The starting design was a 79-residue minibinder that laid a sheet of strands against its target, a RelE/ParE family toxin from a type II toxin-antitoxin system of Actinomycetes.

Target sequence: MAQIEALPKDALASLAEVRVVLELNPWGGPPLHRRNPDASIRVRTFGQEGQGLVVYLILEDQRRVEILRVTWLD

Starting design: PSRRTAYRIHKELKKWAKRNGFRAGMAIEEFFVLFTLKKGKKVMFIYIPTDSDEFLVLHRGMTKKEVKEIVEIVEKQLQ

Here is the predicted structure of the unmutated complex.
């Protein structure tokens, strides 16, 4: 699986777009633990074909998100 | 799930993938295991937290039958 530095340019552009969406509404993604919907770790697909997945941490006190893992399926 | 269970899921998903023309992948992370399936524009992600047997499925372009079969495989190994 690719790290952020190794992602193709299309994936990086799509990731930048989804990052803006996440910063506006981070709680919209499904929680990593379904039984704990307040969990700060969330997942979201990205890419025009849904071939990317980002796992992110919501830092509510700082009003931002931290990317924990990016996966892009060629 | 345990590493042993993750490898069992991966083995069964690889069998399904071969039968159906998909590529199957697995990544074991500190807090979760990720399974991936891809065939052209069909994609599926399966996330299972390390400390849980509940899992999240995210997919695009898959048929209802394909999703059901994959979910049944995963559920069987987690019982």
């Amino acid at each position: 699986m690719a790290q952020i530095e190794a992602l193709p340019k299309d994936a990086l552009a799509s990731l930048a777009e989804v990052r803006v969406v996440l910063e506006l509404n981070p709680w919209g993604g499904p929680p990593l633990h379904r039984r704990n919907p307040d969990a700060s770790i969330r997942v979201r697909t990205f890419g025009q074909e849904g071939q990317g997945l980002v796992v992110y941490l919501i830092l509510e006190d700082q009003r931002r998100v931290e990317i924990l893992r990016v996966t892009w399926l060629d | 799930p345990s590493r042993r269970t993750a490898y069992r899921i991966h083995k069964e998903l690889k069998k399904w993938a071969k039968r159906n023309g998909f590529r199957a992948g697995m990544a074991i992370e500190e807090f979760f295991v990720l399974f991936t399936l891809k065939k052209g524009k069909k994609v599926m992600f399966i996330y299972i937290p390390t400390d849980s047997d509940e899992f999240l499925v995210l997919h695009r372009g898959m048929t209802k039958k394909e999703v059901k079969e994959i979910v049944e495989i995963v559920e069987k190994q987690l019982q």

At the center of the interface, binder Phe45 sat among target Thr45, Gln51, Gly52, Leu53, Thr71 and Leu73. Binder Phe32, Leu34, Tyr47 and Leu58 extended the packing across the target's strands. Charged residues took part too: binder Glu29 and Glu54 formed salt bridges with target Arg69 and Arg35, respectively, while binder Arg23 and Arg60 hydrogen-bonded to the target's backbone. All structures and outcomes here were computed, with each predicted complex judged at its interface, and none was measured.

## Step 1: Val43→Asp

Binder Val43, on the third strand, rested against target Gln51. Mutating it to aspartate was predicted to weaken binding greatly, and the starting sequence remained the working design. The model could not place the variant reliably. Aspartate is a poor strand former and is costly to shield from water, and either property may have contributed.

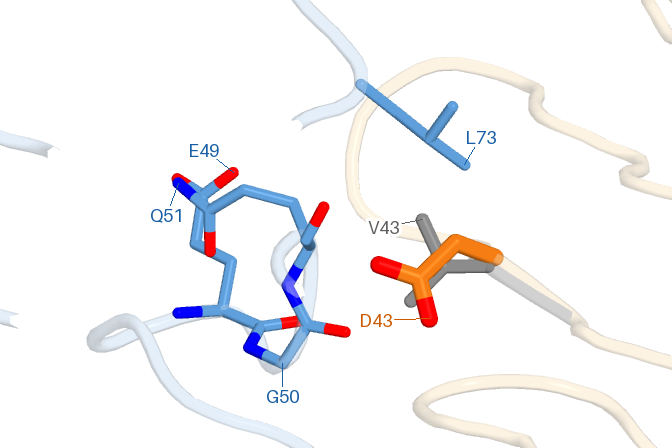
Val43→Asp overlaid on the earlier design's pose, with the old side chain in gray, the new one in orange, and target Glu49, Gly50, Gln51 and Leu73 in blue. In every panel, a dashed line is a polar contact in that particular model; the text follows the consensus of the predictions, so the two can differ.

## Step 2: Leu58→Ile

On the binder's fourth strand, Leu58 lay against target Val43 and Thr45. Its isomer isoleucine ranked about the same and was not kept. The new side chain touched the same residues, suggesting that this patch accepted either branching pattern in a hydrophobic residue of this size.

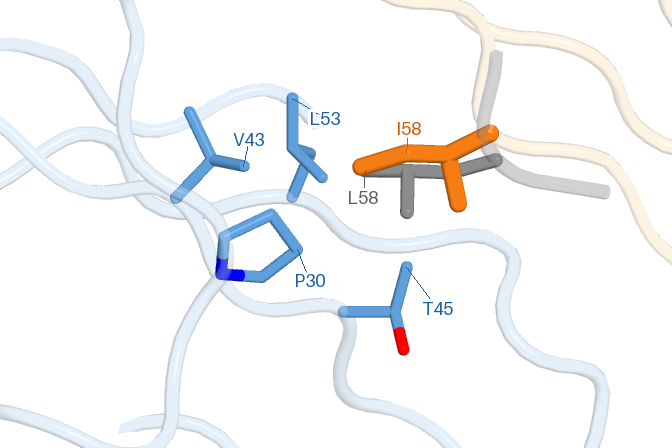
Leu58→Ile beside target Pro30, Val43, Thr45 and Leu53.

## Step 3: Lys41→Tyr

Lys41, in a binder loop, contacted target Glu49. Tyrosine was predicted to be harmless but no help, so lysine stayed. The ring found no lasting partner on the target, which implied that the original contact had contributed little.

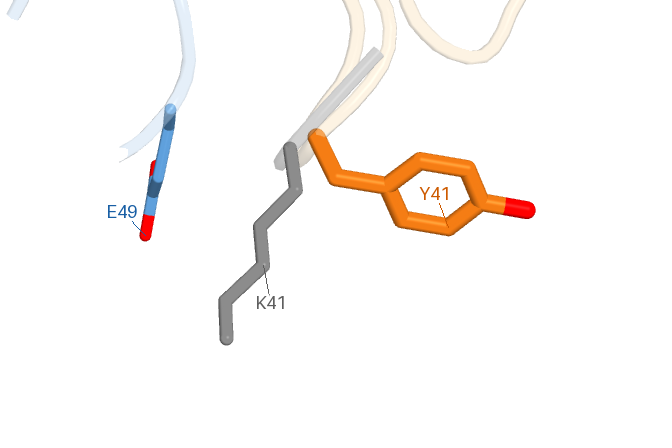
Lys41→Tyr shown with target Glu49.

## Step 4: Ala27→Val

Ala27, on the binder's first strand, only grazed target Arg69. The valine variant was about level by the score and was set aside. Its larger side chain did settle against Arg69, showing that a closer contact need not improve a design.

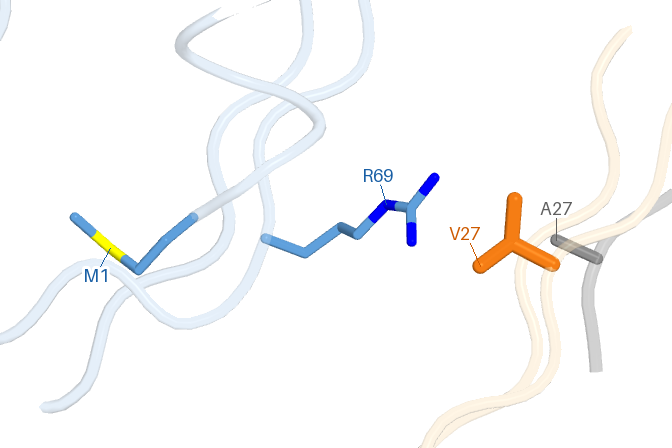
Ala27→Val near target Met1 and Arg69.

## Step 5: Leu56→Ala

Binder Leu56, on the fourth strand, leaned on Pro30 in a target loop. Trimming it to alanine was predicted to strengthen binding greatly, and the mutation entered the working design.

Alanine merely brushed target Arg34. Elsewhere, binder Phe31 gained contact with target Ile41, while binder Tyr47 and Leu58 lost touch with target Val55 and Val43, respectively. These contacts alone did not explain so large a gain. Perhaps leucine had crowded the target loop, and removing its bulk let the surfaces settle differently.

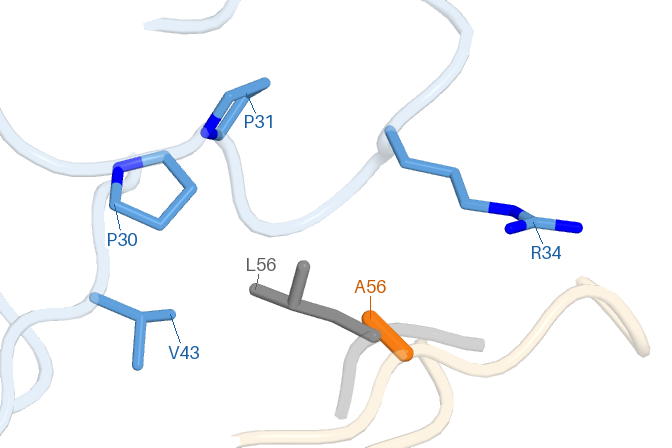
Leu56→Ala with target Pro30, Pro31, Arg34 and Val43.

## Step 6: Glu54→Gly

From a binder loop, Glu54 formed a salt bridge with target Arg35. The glycine variant ranked far worse and was dropped.

Glycine held no stable contact with the target. Other contacts shifted too: binder Asp51 lost a hydrogen bond to target His33 as binder Ser52 gained one, and binder Phe31 and Phe32 lost some packing. A new salt bridge from binder Arg23 to target Asp74 did not compensate. Losing the charge opposite Arg35 probably mattered, and glycine may also have loosened the loop.

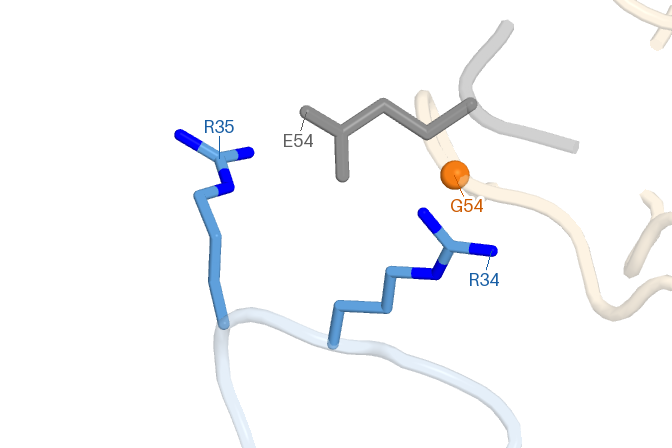
Glu54→Gly alongside target Arg34 and Arg35.

## Step 7: Lys38→Phe

Lys38, on the binder's second strand, lay along target Leu73 and Asp74. With phenylalanine, the design was much less likely to bind, by the model, and lysine was retained. The ring touched the same residues, so the contacts did not explain the loss. A flexible, positive side chain may simply have suited the acidic Asp74 better than a rigid, nonpolar one.

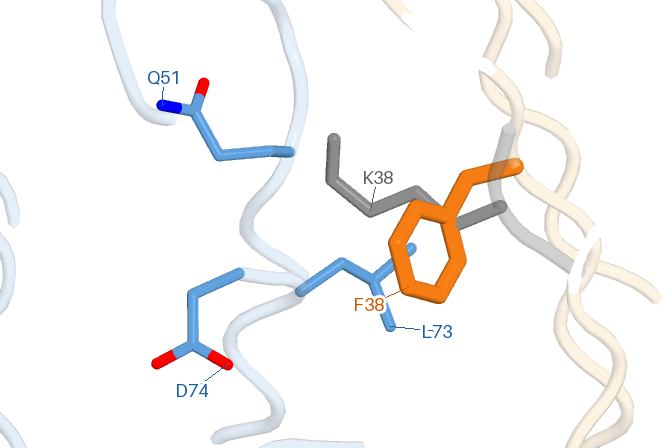
Lys38→Phe beside target Gln51, Leu73 and Asp74.

## Step 8: Arg60→Tyr

Binder Arg60, on the fourth strand, hydrogen-bonded to the backbone of target Gln48 and rested on Glu49. Tyrosine was far inferior by the score and was rejected. It gave up those contacts to lie against target Thr45 and Gly50, with a hydrogen bond to Thr45. That bond apparently could not replace arginine's hold on the loop, where positive charge may also have complemented Glu49.

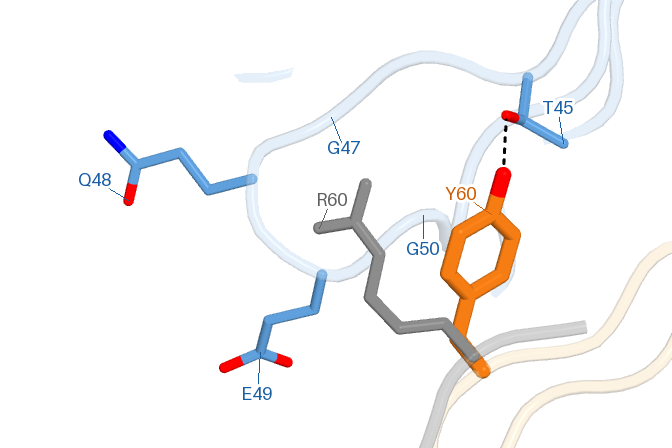
Arg60→Tyr with target Thr45 and the loop from Gly47 to Gly50.

## Step 9: Ala56→Glu

Binder Ala56 made only glancing contact with target Arg34. Glutamate in its place was predicted to weaken binding, so alanine stayed. The loss came even though glutamate packed against Arg34 and formed a salt bridge with it. The cost of fitting a longer side chain here, and of stripping water from its charge, likely outweighed the attraction.

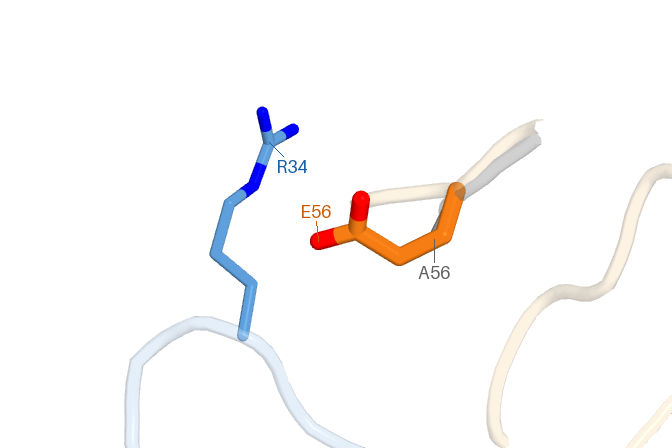
Ala56→Glu next to target Arg34.

## Step 10: Phe45→His

In the working design, Phe45 on the third strand nestled among target Thr45, Gln51, Gly52, Leu53 and Leu73. Histidine was predicted to be very harmful and was not adopted. No dependable arrangement of the complex emerged. Although histidine is aromatic, it is smaller and more polar, and probably covered the leucines and neighboring backbone poorly.

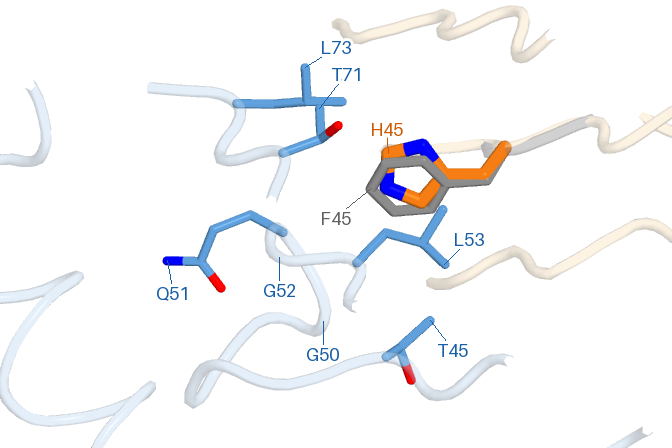
Phe45→His superimposed on the earlier design's pose, amid target residues including Thr45, Gly52, Leu53 and Leu73.

## Step 11: Phe45→Ser

Binder Phe45, still covering the patch around target Gly52 and Leu53, was next mutated to serine. This variant ranked far worse than the working design and was discarded. Its placement was too uncertain for contacts to be read. A short, polar side chain would presumably leave most of the ring's space empty.

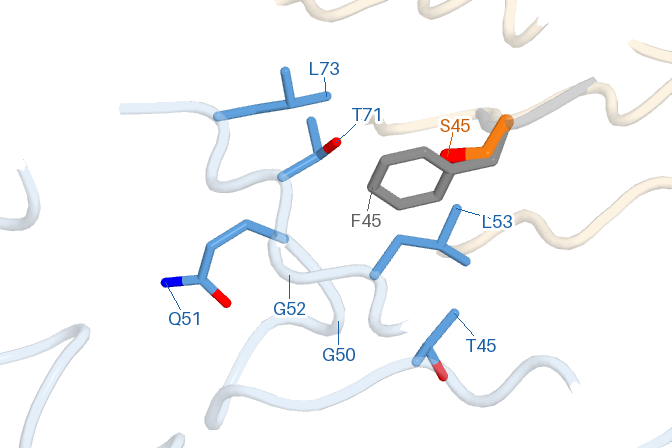
Phe45→Ser laid over the earlier design's pose, near target Thr45, Gln51, Leu53 and Leu73.

## Step 12: Glu54→Asp

Binder Glu54, paired with target Arg35, was shortened by one carbon to aspartate. The result was superior by the score and became the working design, which now carried Ala56 and Asp54. Aspartate kept the salt bridge to Arg35 and added one to target Arg34, packing against both. The shorter side chain seemed to position its charge better, which also fitted the poor result with uncharged glycine.

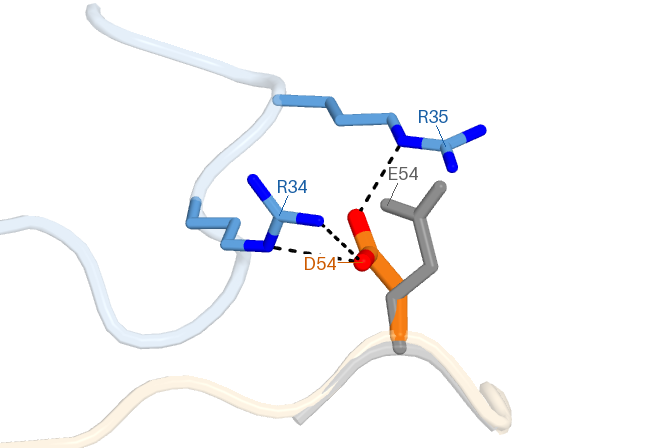
Glu54→Asp shown with target Arg34 and Arg35.

## Step 13: Ile48→Phe

Ile48, on the binder's third strand, had no consistent contact with the target. Phenylalanine left predicted binding essentially unchanged and was not carried forward. Even this larger ring only skimmed target Leu32, so the position probably had little part in the interface.

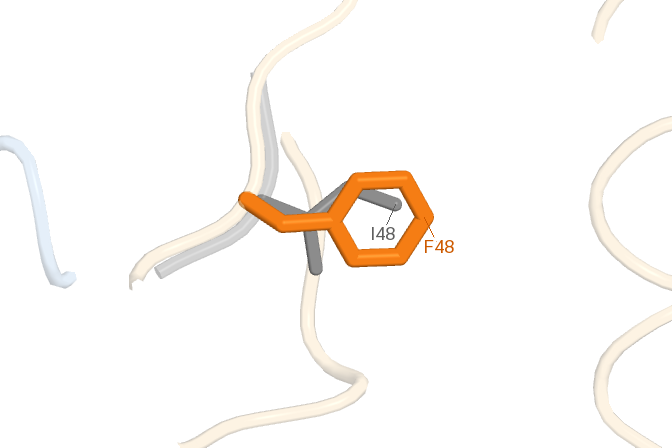
Ile48→Phe, with no target residue near enough to be drawn.

## Step 14: Ala56→Leu

With Asp54 in place, binder Ala56 sat against target Arg34. Restoring the original leucine was predicted to weaken binding sharply, and alanine was kept. Leucine regained target Pro30 while still touching Arg34, and binder Arg60 picked up target Gly50. Despite the added contacts, alanine had now outranked leucine in both backgrounds, as well as glutamate, supporting the idea that space here was tight.

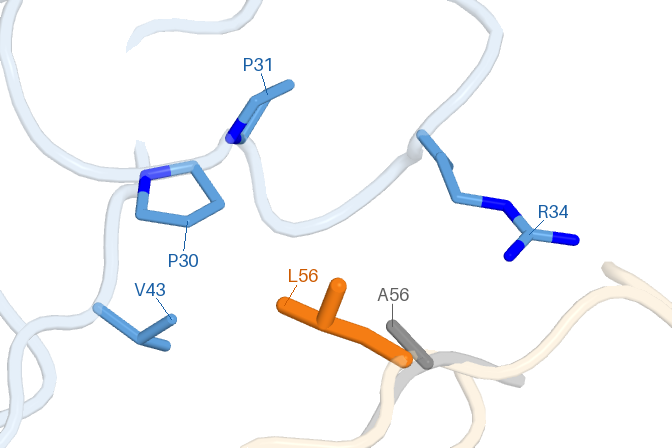
Ala56→Leu beside target Pro30, Pro31, Arg34 and Val43.

## Step 15: Phe45→Met

Binder Phe45, seated against target Thr45, Leu73 and the stretch from Gln51 to Leu53, was replaced with methionine. By the model, this variant was far less likely to bind, and phenylalanine stayed. The prediction gave no trustworthy placement. Taken with histidine and serine, the result suggested that the site needed a flat ring and a nonpolar surface together.

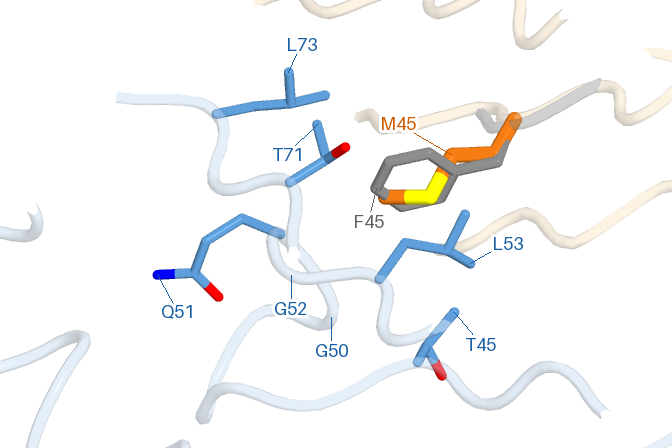
Phe45→Met overlaid on the earlier design's pose, with target Thr45, Gln51, Gly52, Leu53 and Leu73 among those drawn.

## Step 16: Tyr47→Pro

Binder Tyr47, on the third strand, contacted target Leu32 and Val43. Proline was predicted to be harmless, with no clear gain, and was not kept.

Proline retained only Leu32, and binder Ala56 lost its contact with target Arg34. However, binder Phe45 reached target Thr71, and binder Asp54 gained hydrogen bonds to the backbone of target Arg34 and Arg35. These gains may have offset the losses, even though proline usually disrupts strands.

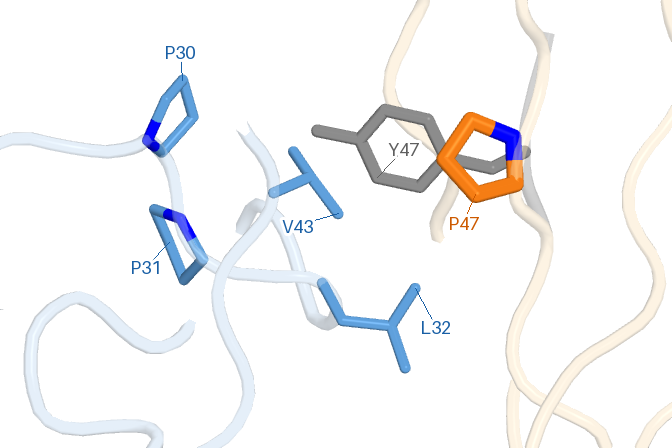
Tyr47→Pro near target Pro30, Pro31, Leu32 and Val43.

## The final design and what the target favored

The best design carried Leu56→Ala + Glu54→Asp and ranked far better than the start.

Final design: PSRRTAYRIHKELKKWAKRNGFRAGMAIEEFFVLFTLKKGKKVMFIYIPTDSDDFAVLHRGMTKKEVKEIVEIVEKQLQ

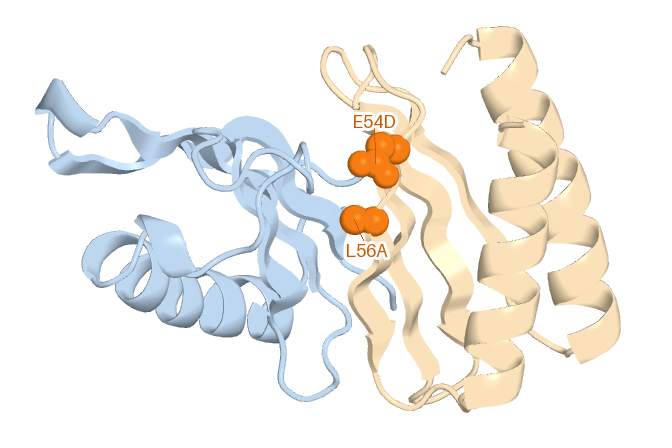
The whole final complex, with the target in pale blue, the binder in pale orange, and the side chains changed by Leu56→Ala + Glu54→Asp as orange spheres.

The predictions favored a binder anchored by phenylalanine at position 45, on the patch around target Leu53 and Leu73, with valine preferred over aspartate at nearby position 43. Facing target Arg34 and Arg35, they favored a short acidic side chain at binder position 54 and a small one at 56. Long, positive side chains did better than aromatic ones at binder positions 38 and 60, beside target Asp74 and Glu49, respectively. Binder positions 27, 41, 47, 48 and 58 each tolerated the one mutation tried, without benefit.

The changes to avoid, by the model, were replacing the central phenylalanine, putting negative charge at 43, removing the charges at 38, 54 or 60, and adding bulk at 56, even when that bulk brought new contacts.